Client: I have a target and a starting antibody, and I want to know which changes improve the pairing. The target is a cupin from Bacteroidota, possibly one domain of a longer protein.
Target sequence: MESYELNEPGFFPFLIRDGWQVAKLNYIAEQHINNIQKIEVHQQTDEVFVLLKGSAVLIIADLQNEKPLFKIKSMQPLSVYNIPKGTWHNIAMEEGSEVLIVEKSNTHLHDVDYFELAPKDITNLKGEFFKS
Starting antibody, heavy-chain variable domain then light-chain variable domain: VH: QVQLTESGPGLVAPSQSLSITCTVSGFSLTSFAVHWVRQPPGKGLEWLVVISDSGSTSYNSALKSRLSISKDNSKSQVFLKMNSLQTDDTAMYYCARHNGGLYWGQGTTLTVSS VL: DIELTQSPATLSVTPGDSVSLSCRASQSVDKMLHWYQQKSHESPRLLIKYASTLASGIPSRFSGSGSGTDFTLSINSVETEDFGMYFCQQGYSEEFTFGGGTKLEIK

Co-folded model of the target and the binder:
Amino acid sequence: MESYELNEPGFFPFLIRDGWQVAKLNYIAEQHINNIQKIEVHQQTDEVFVLLKGSAVLIIADLQNEKPLFKIKSMQPLSVYNIPKGTWHNIAMEEGSEVLIVEKSNTHLHDVDYFELAPKDITNLKGEFFKS
Amino acid sequence: QVQLTESGPGLVAPSQSLSITCTVSGFSLTSFAVHWVRQPPGKGLEWLVVISDSGSTSYNSALKSRLSISKDNSKSQVFLKMNSLQTDDTAMYYCARHNGGLYWGQGTTLTVSS
Amino acid sequence: DIELTQSPATLSVTPGDSVSLSCRASQSVDKMLHWYQQKSHESPRLLIKYASTLASGIPSRFSGSGSGTDFTLSINSVETEDFGMYFCQQGYSEEFTFGGGTKLEIK
């Protein structure tokens, strides 16, 4: 039996096996809504998110002609969220938040595409984020 | 604008070691993976190694014992080292930013000759 | 290792012709297949990613198709600046591999 205690900020794939991995994402300033600069996509893996502690919001984008249209989902504790392969996404986190992530192993080495957000895109994202 | 610029020693004797630096601008090494790829004169492309945004690495298995990669995020630099150079390591060496496909630097020539 | 076989090795054409370049993979790479152009004394330039998505700034006369093992790069009405080498690359496995290239040259 193995146990892991992972308290350092940022993304840490702590269990890597043939075909799958489990990672912990602890709050880091780059994941704050005010600091999000890009969205990402994986073509070969779904990405499962579980909120373990604090507050986080999943960001989904429909990217057409280099113009992202955002949808957001506030995460609930104990809920499991799956981002299907081919879906542009990110996660906005509040300080102290912790998230568990399950996906195919080593996708960050060979299966990732990023889209850097223009200032107008960031304004639109924050507009969606702060709606009631 | 995204730029990658390779710099290295140019000429190296057999059995010595190579050290090449990739200096990047227009993006952060904490946001994108960087690869090294080489091209011998008049030949095709051979992938060597990657370092991810988080610092994870993967190597061409045929060359793994002679390669190492590291980076300095604050200096926007990626470092390739290759030991035990032979004449068939003569090539153009490129670094490239991974974003779906590869976005290439201008390359630097390494010649391994006595 | 996933081998990529490009054909033909050389293609001689007149500007204005339309051409197709083939890349075949030894096993399925889904759509994880990218195309690069390399002109003489230049570094490779990304043309097509994910089999069919045109990279930013690439002229629309370039297009890509295929999935699995068979892929095609098409150039509609070749221009003089298009002559050079074309490489495919698979991104399906952790170890990237490239095809041997097709040389597009003036007839």
Where does the antibody sit?

Consultant: Residues are numbered sequentially along each chain. The modelled site centres on the target stretch N106 to E116, with K38, Q43 and Q44 beside it. On the heavy chain, S31 hydrogen-bonds to target K38 through its backbone, F32 lies against Y114 and E116, H98 against H110, and N99 meets Y114. On the light chain, M32 and Y50 cover Q43, K49 forms a salt bridge with D113, Y92 rests on Q44, E94 hydrogen-bonds to N106, and F96 stacks against H110. The structures here are computer predictions, and each effect on binding is judged from the predicted interface, not measured. Whether any of these antibodies really binds is unknown.

Client: Start with V to I at position 50 of the heavy chain, in CDR-H2. Does this replacement make the antibody a weaker binder of the target?

Consultant: Yes, weaker by prediction, so the starting design remains the current lead. V50 only grazes target L109, while I50 makes fuller contact with it. Greasy contact with a leucine normally helps, so the contacts don't explain the loss; the extra bulk may simply fit poorly.

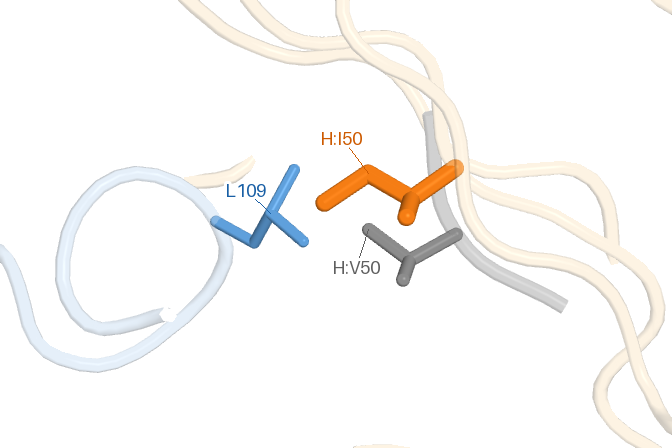
Heavy-chain V50I beside target L109, with the old side chain in gray, the new one in orange and the target residue in blue. In every panel, a dashed line is a polar contact in that particular model; the discussion ignores those that don't recur across predictions.

Client: Next is the light chain. Say we engineer G to N at position 91, in CDR-L3. Gain, loss, or no real change in binding?

Consultant: A gain, according to the prediction, and the replacement is carried forward in the new current lead. G91 has no side chain to offer and only brushes target Q44 and H110. N91 forms two hydrogen bonds with H110: one from its own backbone, and one from its side chain to the H110 backbone. The polar amide probably suits this exposed stretch of target backbone.

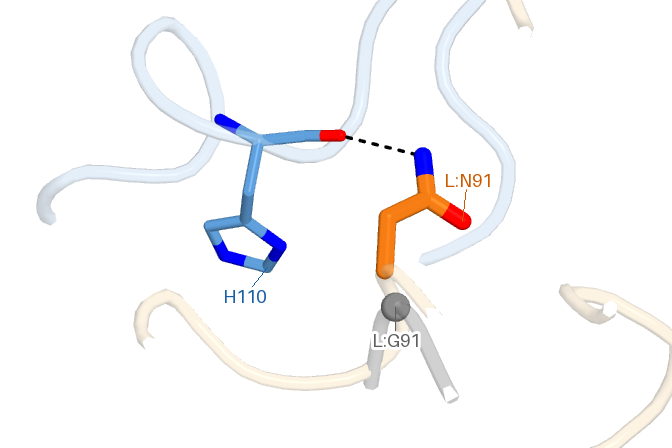
Light-chain G91N beside target H110.

Client: Could you check whether N to Q at that same light-chain position 91 gives the target a stronger partner than the current lead?

Consultant: No, a much weaker one is predicted, and N91 stays. Q91 keeps a side-chain hydrogen bond to the H110 backbone and even rests against H110, but the bond from its own backbone disappears. Glutamine carries the same amide on a longer arm, so the added length probably disturbs the paired arrangement that asparagine allows.

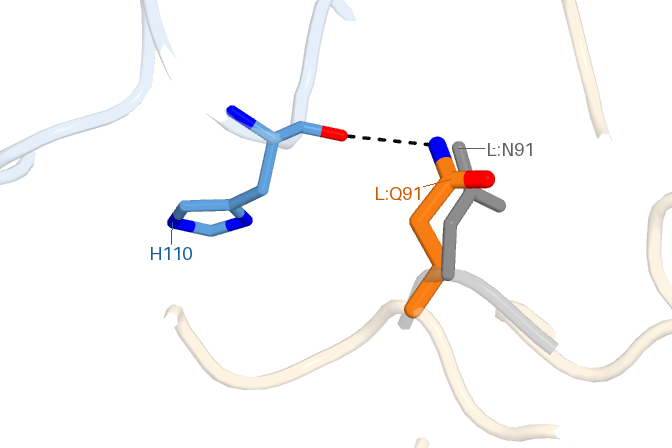
Light-chain N91Q beside target H110.

Client: Staying in CDR-L3, does F to S at light-chain position 96 make the antibody a weaker binder of the target?

Consultant: Yes, weaker in the model, and the current lead is unchanged. F96 lies flat against target H110, whereas S96 makes no lasting contact with the target. Heavy-chain F32 also loses its contact with target E116. Serine is small and polar, so it likely cannot replace the aromatic surface that H110 rests on.

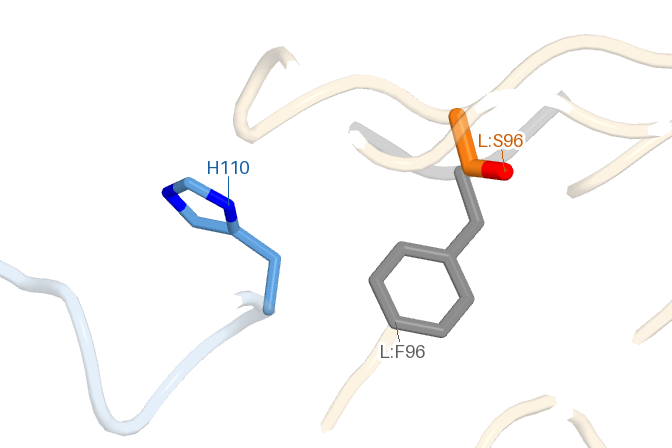
Light-chain F96S beside target H110.

Client: Now CDR-H3. Say we engineer G to T at position 100 of the heavy chain. Gain, loss, or no real change?

Consultant: No real change is expected, and the current lead keeps G100. In that lead, the backbone of G100 hydrogen-bonds to target D113. T100 keeps this bond and adds one from its side chain to D113. Elsewhere, heavy-chain D53 picks up a salt bridge with target K38 and a hydrogen bond to Y114, and the T30 backbone bonds to K38, but light-chain K49 loses its salt bridge with D113. The gains and the loss may roughly cancel.

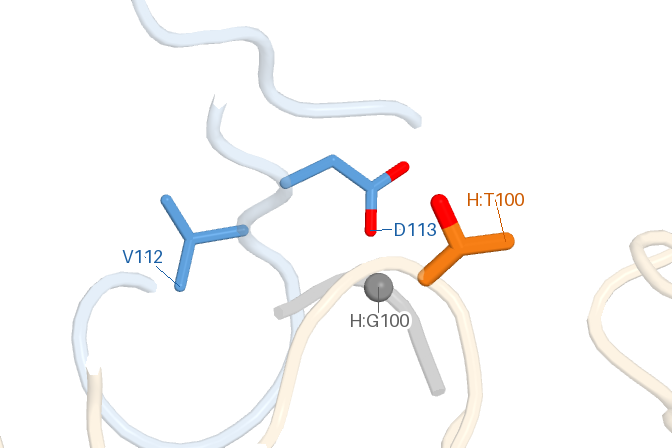
Heavy-chain G100T beside target V112 and D113.

Client: Could you check whether S to W at heavy-chain position 52, in CDR-H2, gives the target a stronger partner than the current lead?

Consultant: No, a weaker one is predicted, so S52 stays. S52 barely reaches target H108 and L109. W52 covers L109, H110 and V112 and hydrogen-bonds to the L109 backbone, while nearby heavy-chain residues T30, S31 and D53 gain polar contacts with K38 or E116. The cost falls on CDR-H3: H98 leaves H110, and N99 loses both its hydrogen bond and its packing at Y114. Tryptophan's bulk probably pushes aside contacts worth more than those it brings.

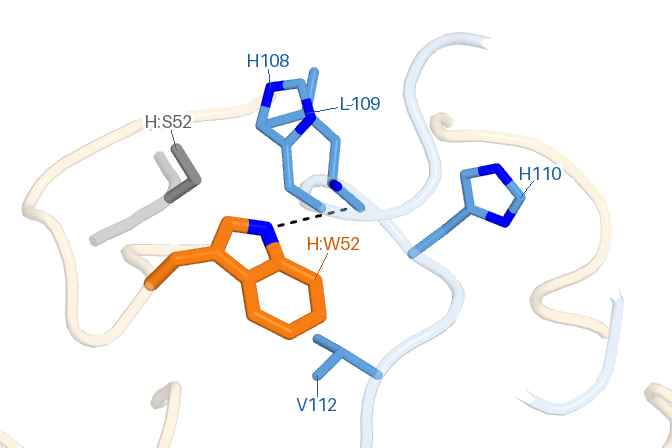
Heavy-chain S52W beside target H108, L109, H110 and V112.

Client: At the far end of the same loop, does S to P at heavy-chain position 56 make the antibody a weaker binder?

Consultant: Yes, the prediction is weaker, and S56 is kept. S56 hydrogen-bonds to target H108; P56 merely rests against it, since proline's side chain cannot form such a bond. Heavy-chain D53 gains contacts with K38 and Y114, but N99 loses its packing on Y114. The missing polar link to H108 is a likely contributor.

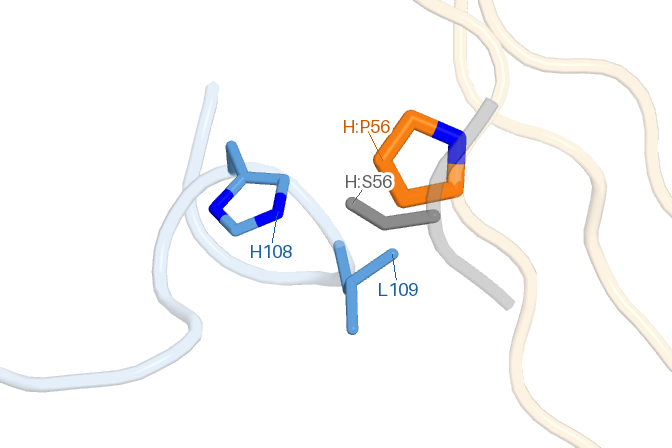
Heavy-chain S56P beside target H108 and L109.

Client: Back to heavy-chain position 50. Say we engineer V to L there. Gain, loss, or no real change?

Consultant: A loss, as modelled, and V50 stays in the current lead. As with isoleucine, the larger side chain presses more fully on target L109 than valine does, yet the design fares worse. The contacts alone don't say why, though both results would fit a spot with little room for extra bulk.

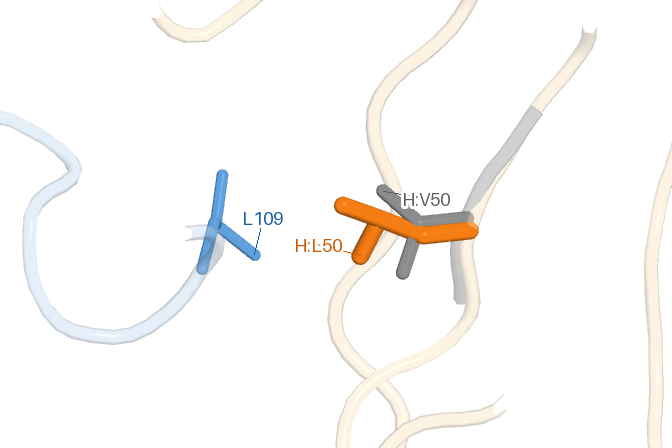
Heavy-chain V50L beside target L109.

Client: Could you check whether F to L at light-chain position 96 gives the target a stronger partner than the current lead?

Consultant: No, the predicted partner is weaker, and F96 remains. L96 is still greasy, but it only skims target H110, where phenylalanine makes broad contact. Together with the serine result, this suggests that H110 wants a flat aromatic partner, not just a hydrophobic one.

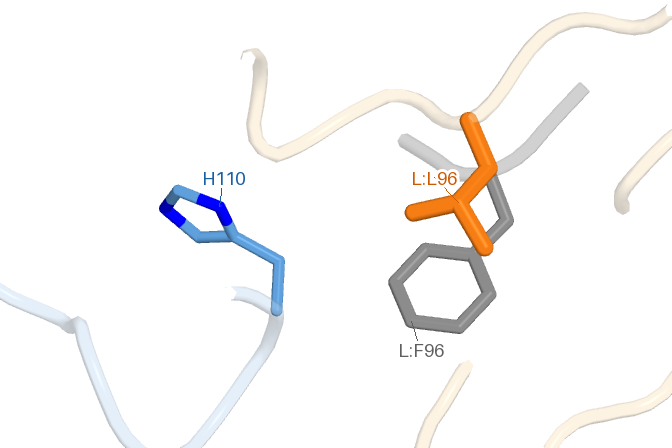
Light-chain F96L beside target H110.

Client: Does N to K at light-chain position 91 make the antibody a weaker binder of the target?

Consultant: Yes, weaker is the prediction, so N91 holds its place. K91 gives up both hydrogen bonds to target H110 and turns to D113, forming a salt bridge, and to the V112 backbone. Light-chain K49 then loses its own salt bridge with D113, and M32 comes away from D111, although heavy-chain D53 and light-chain Y50 gain contacts. The new lysine probably competes with K49 for the same negative charge, so little is added.

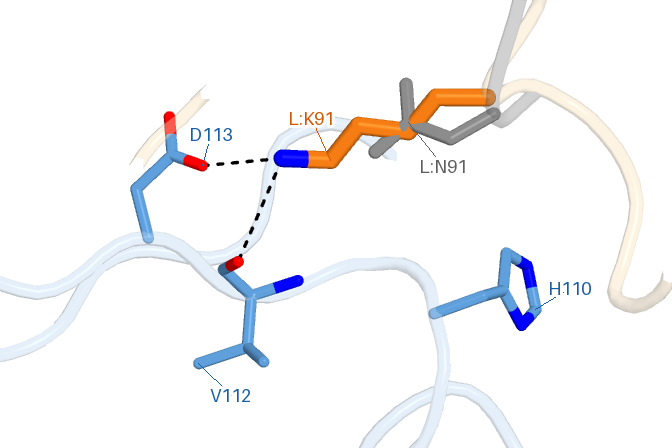
Light-chain N91K beside target H110, V112 and D113.

Client: In CDR-H3, say we engineer H to Q at heavy-chain position 98. Gain, loss, or no real change?

Consultant: A predicted loss, and H98 stays. In the current lead, H98 packs against target H110 and hydrogen-bonds to the V112 backbone. Q98 swaps both for one hydrogen bond to the H110 backbone. Heavy-chain N99 also loses its packing on Y114, and light-chain K49 its salt bridge with D113, while heavy-chain D53 and light-chain Y50 each gain a hydrogen bond. Glutamine has no ring, which likely costs it the stacking on H110.

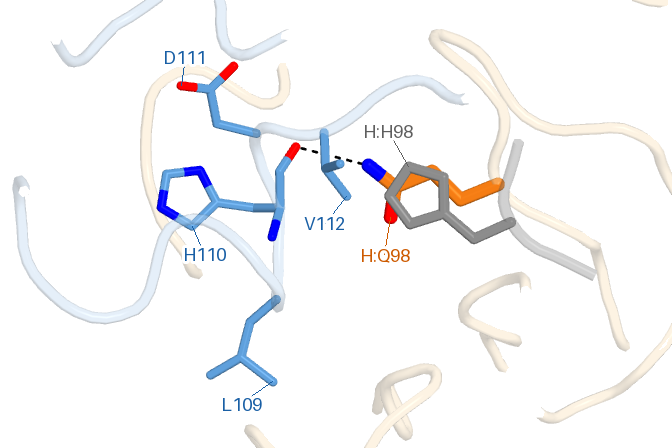
Heavy-chain H98Q beside target L109, H110, D111 and V112.

Client: Could you check whether N to T at light-chain position 91 gives the target a stronger partner than the current lead?

Consultant: No, a weaker one is expected, and N91 is retained. T91 keeps the hydrogen bond from its backbone to target H110 but loses the one from its side chain. Glutamine keeps the side-chain bond and loses the backbone one, and it also does worse, so the pair of bonds seems to matter.

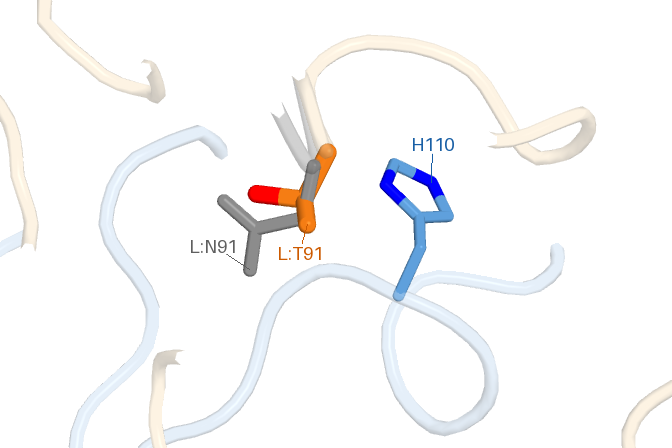
Light-chain N91T beside target H110.

Client: Does D to E at heavy-chain position 53, in CDR-H2, make the antibody a weaker binder of the target?

Consultant: No, a much stronger one by prediction, and E53 joins N91 in the new current lead. The contacts hardly account for it: D53 just touches target Y114, and E53 just touches Y114 and H108. Glutamate keeps the negative charge on a slightly longer arm, but how that yields so large a gain is unclear.

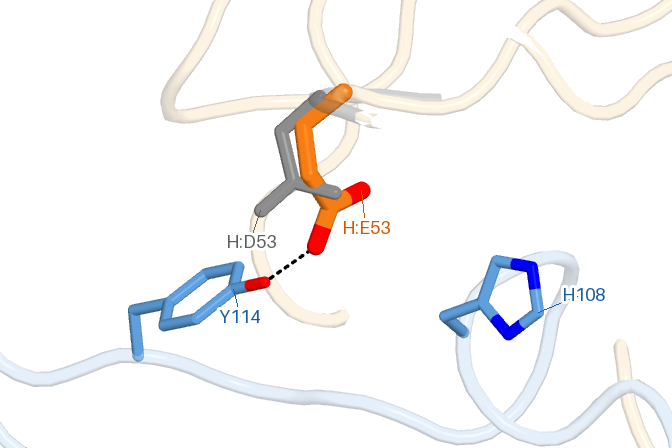
Heavy-chain D53E beside target H108 and Y114.

Client: Next door, say we engineer S to Y at heavy-chain position 54. Gain, loss, or no real change?

Consultant: A gain is predicted, and Y54 is carried forward as well. S54 scarcely meets target H108, whereas Y54 lies against both F11 and H108. On the light chain, K49 now also packs on D113, and Y50 hydrogen-bonds to the V112 backbone. A large aromatic side chain probably suits the two target rings.

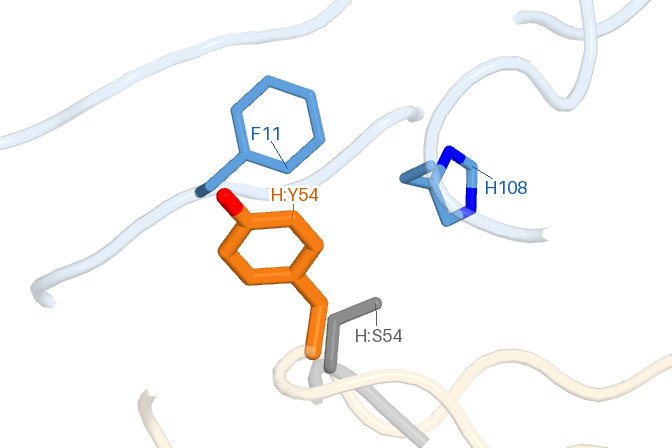
Heavy-chain S54Y beside target F11 and H108.

Client: So which design comes out best overall?

Consultant: The last one, which combines light-chain G91N with heavy-chain D53E and S54Y. It is predicted to bind far better than the start.
Final antibody, heavy-chain variable domain then light-chain variable domain: VH: QVQLTESGPGLVAPSQSLSITCTVSGFSLTSFAVHWVRQPPGKGLEWLVVISEYGSTSYNSALKSRLSISKDNSKSQVFLKMNSLQTDDTAMYYCARHNGGLYWGQGTTLTVSS VL: DIELTQSPATLSVTPGDSVSLSCRASQSVDKMLHWYQQKSHESPRLLIKYASTLASGIPSRFSGSGSGTDFTLSINSVETEDFGMYFCQQNYSEEFTFGGGTKLEIK

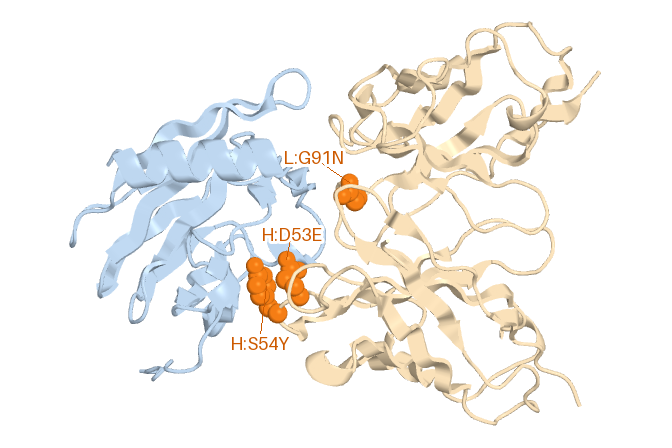
The whole final complex, with the target in pale blue, the antibody in pale orange and the side chains that differ from the start as orange spheres.

Client: What does this target want from a binder?

Consultant: The predictions favor aromatic side chains around target H110: phenylalanine at light-chain 96 and histidine at heavy-chain 98. At light-chain 91 they favor asparagine, which bonds to H110 through both backbone and side chain; glutamine, threonine and lysine each lose part or all of that.

In CDR-H2, each position has its own need. Position 50 favors valine over larger greasy residues, and 52 favors a small serine over tryptophan, which disrupts CDR-H3. Position 53 favors glutamate, for reasons the contacts leave open, though in the final model E53 does hydrogen-bond to Y114. Position 54 favors tyrosine against F11 and H108, on the evidence of a single replacement, and 56 favors a serine that can hydrogen-bond to H108.

Heavy-chain 100 tolerates glycine or threonine. Light-chain K49 already answers the charge of D113, so a second lysine nearby is best avoided. Above all, new contact is not enough: several replacements that touch more of the target are still predicted to bind less well, often where established contacts are lost.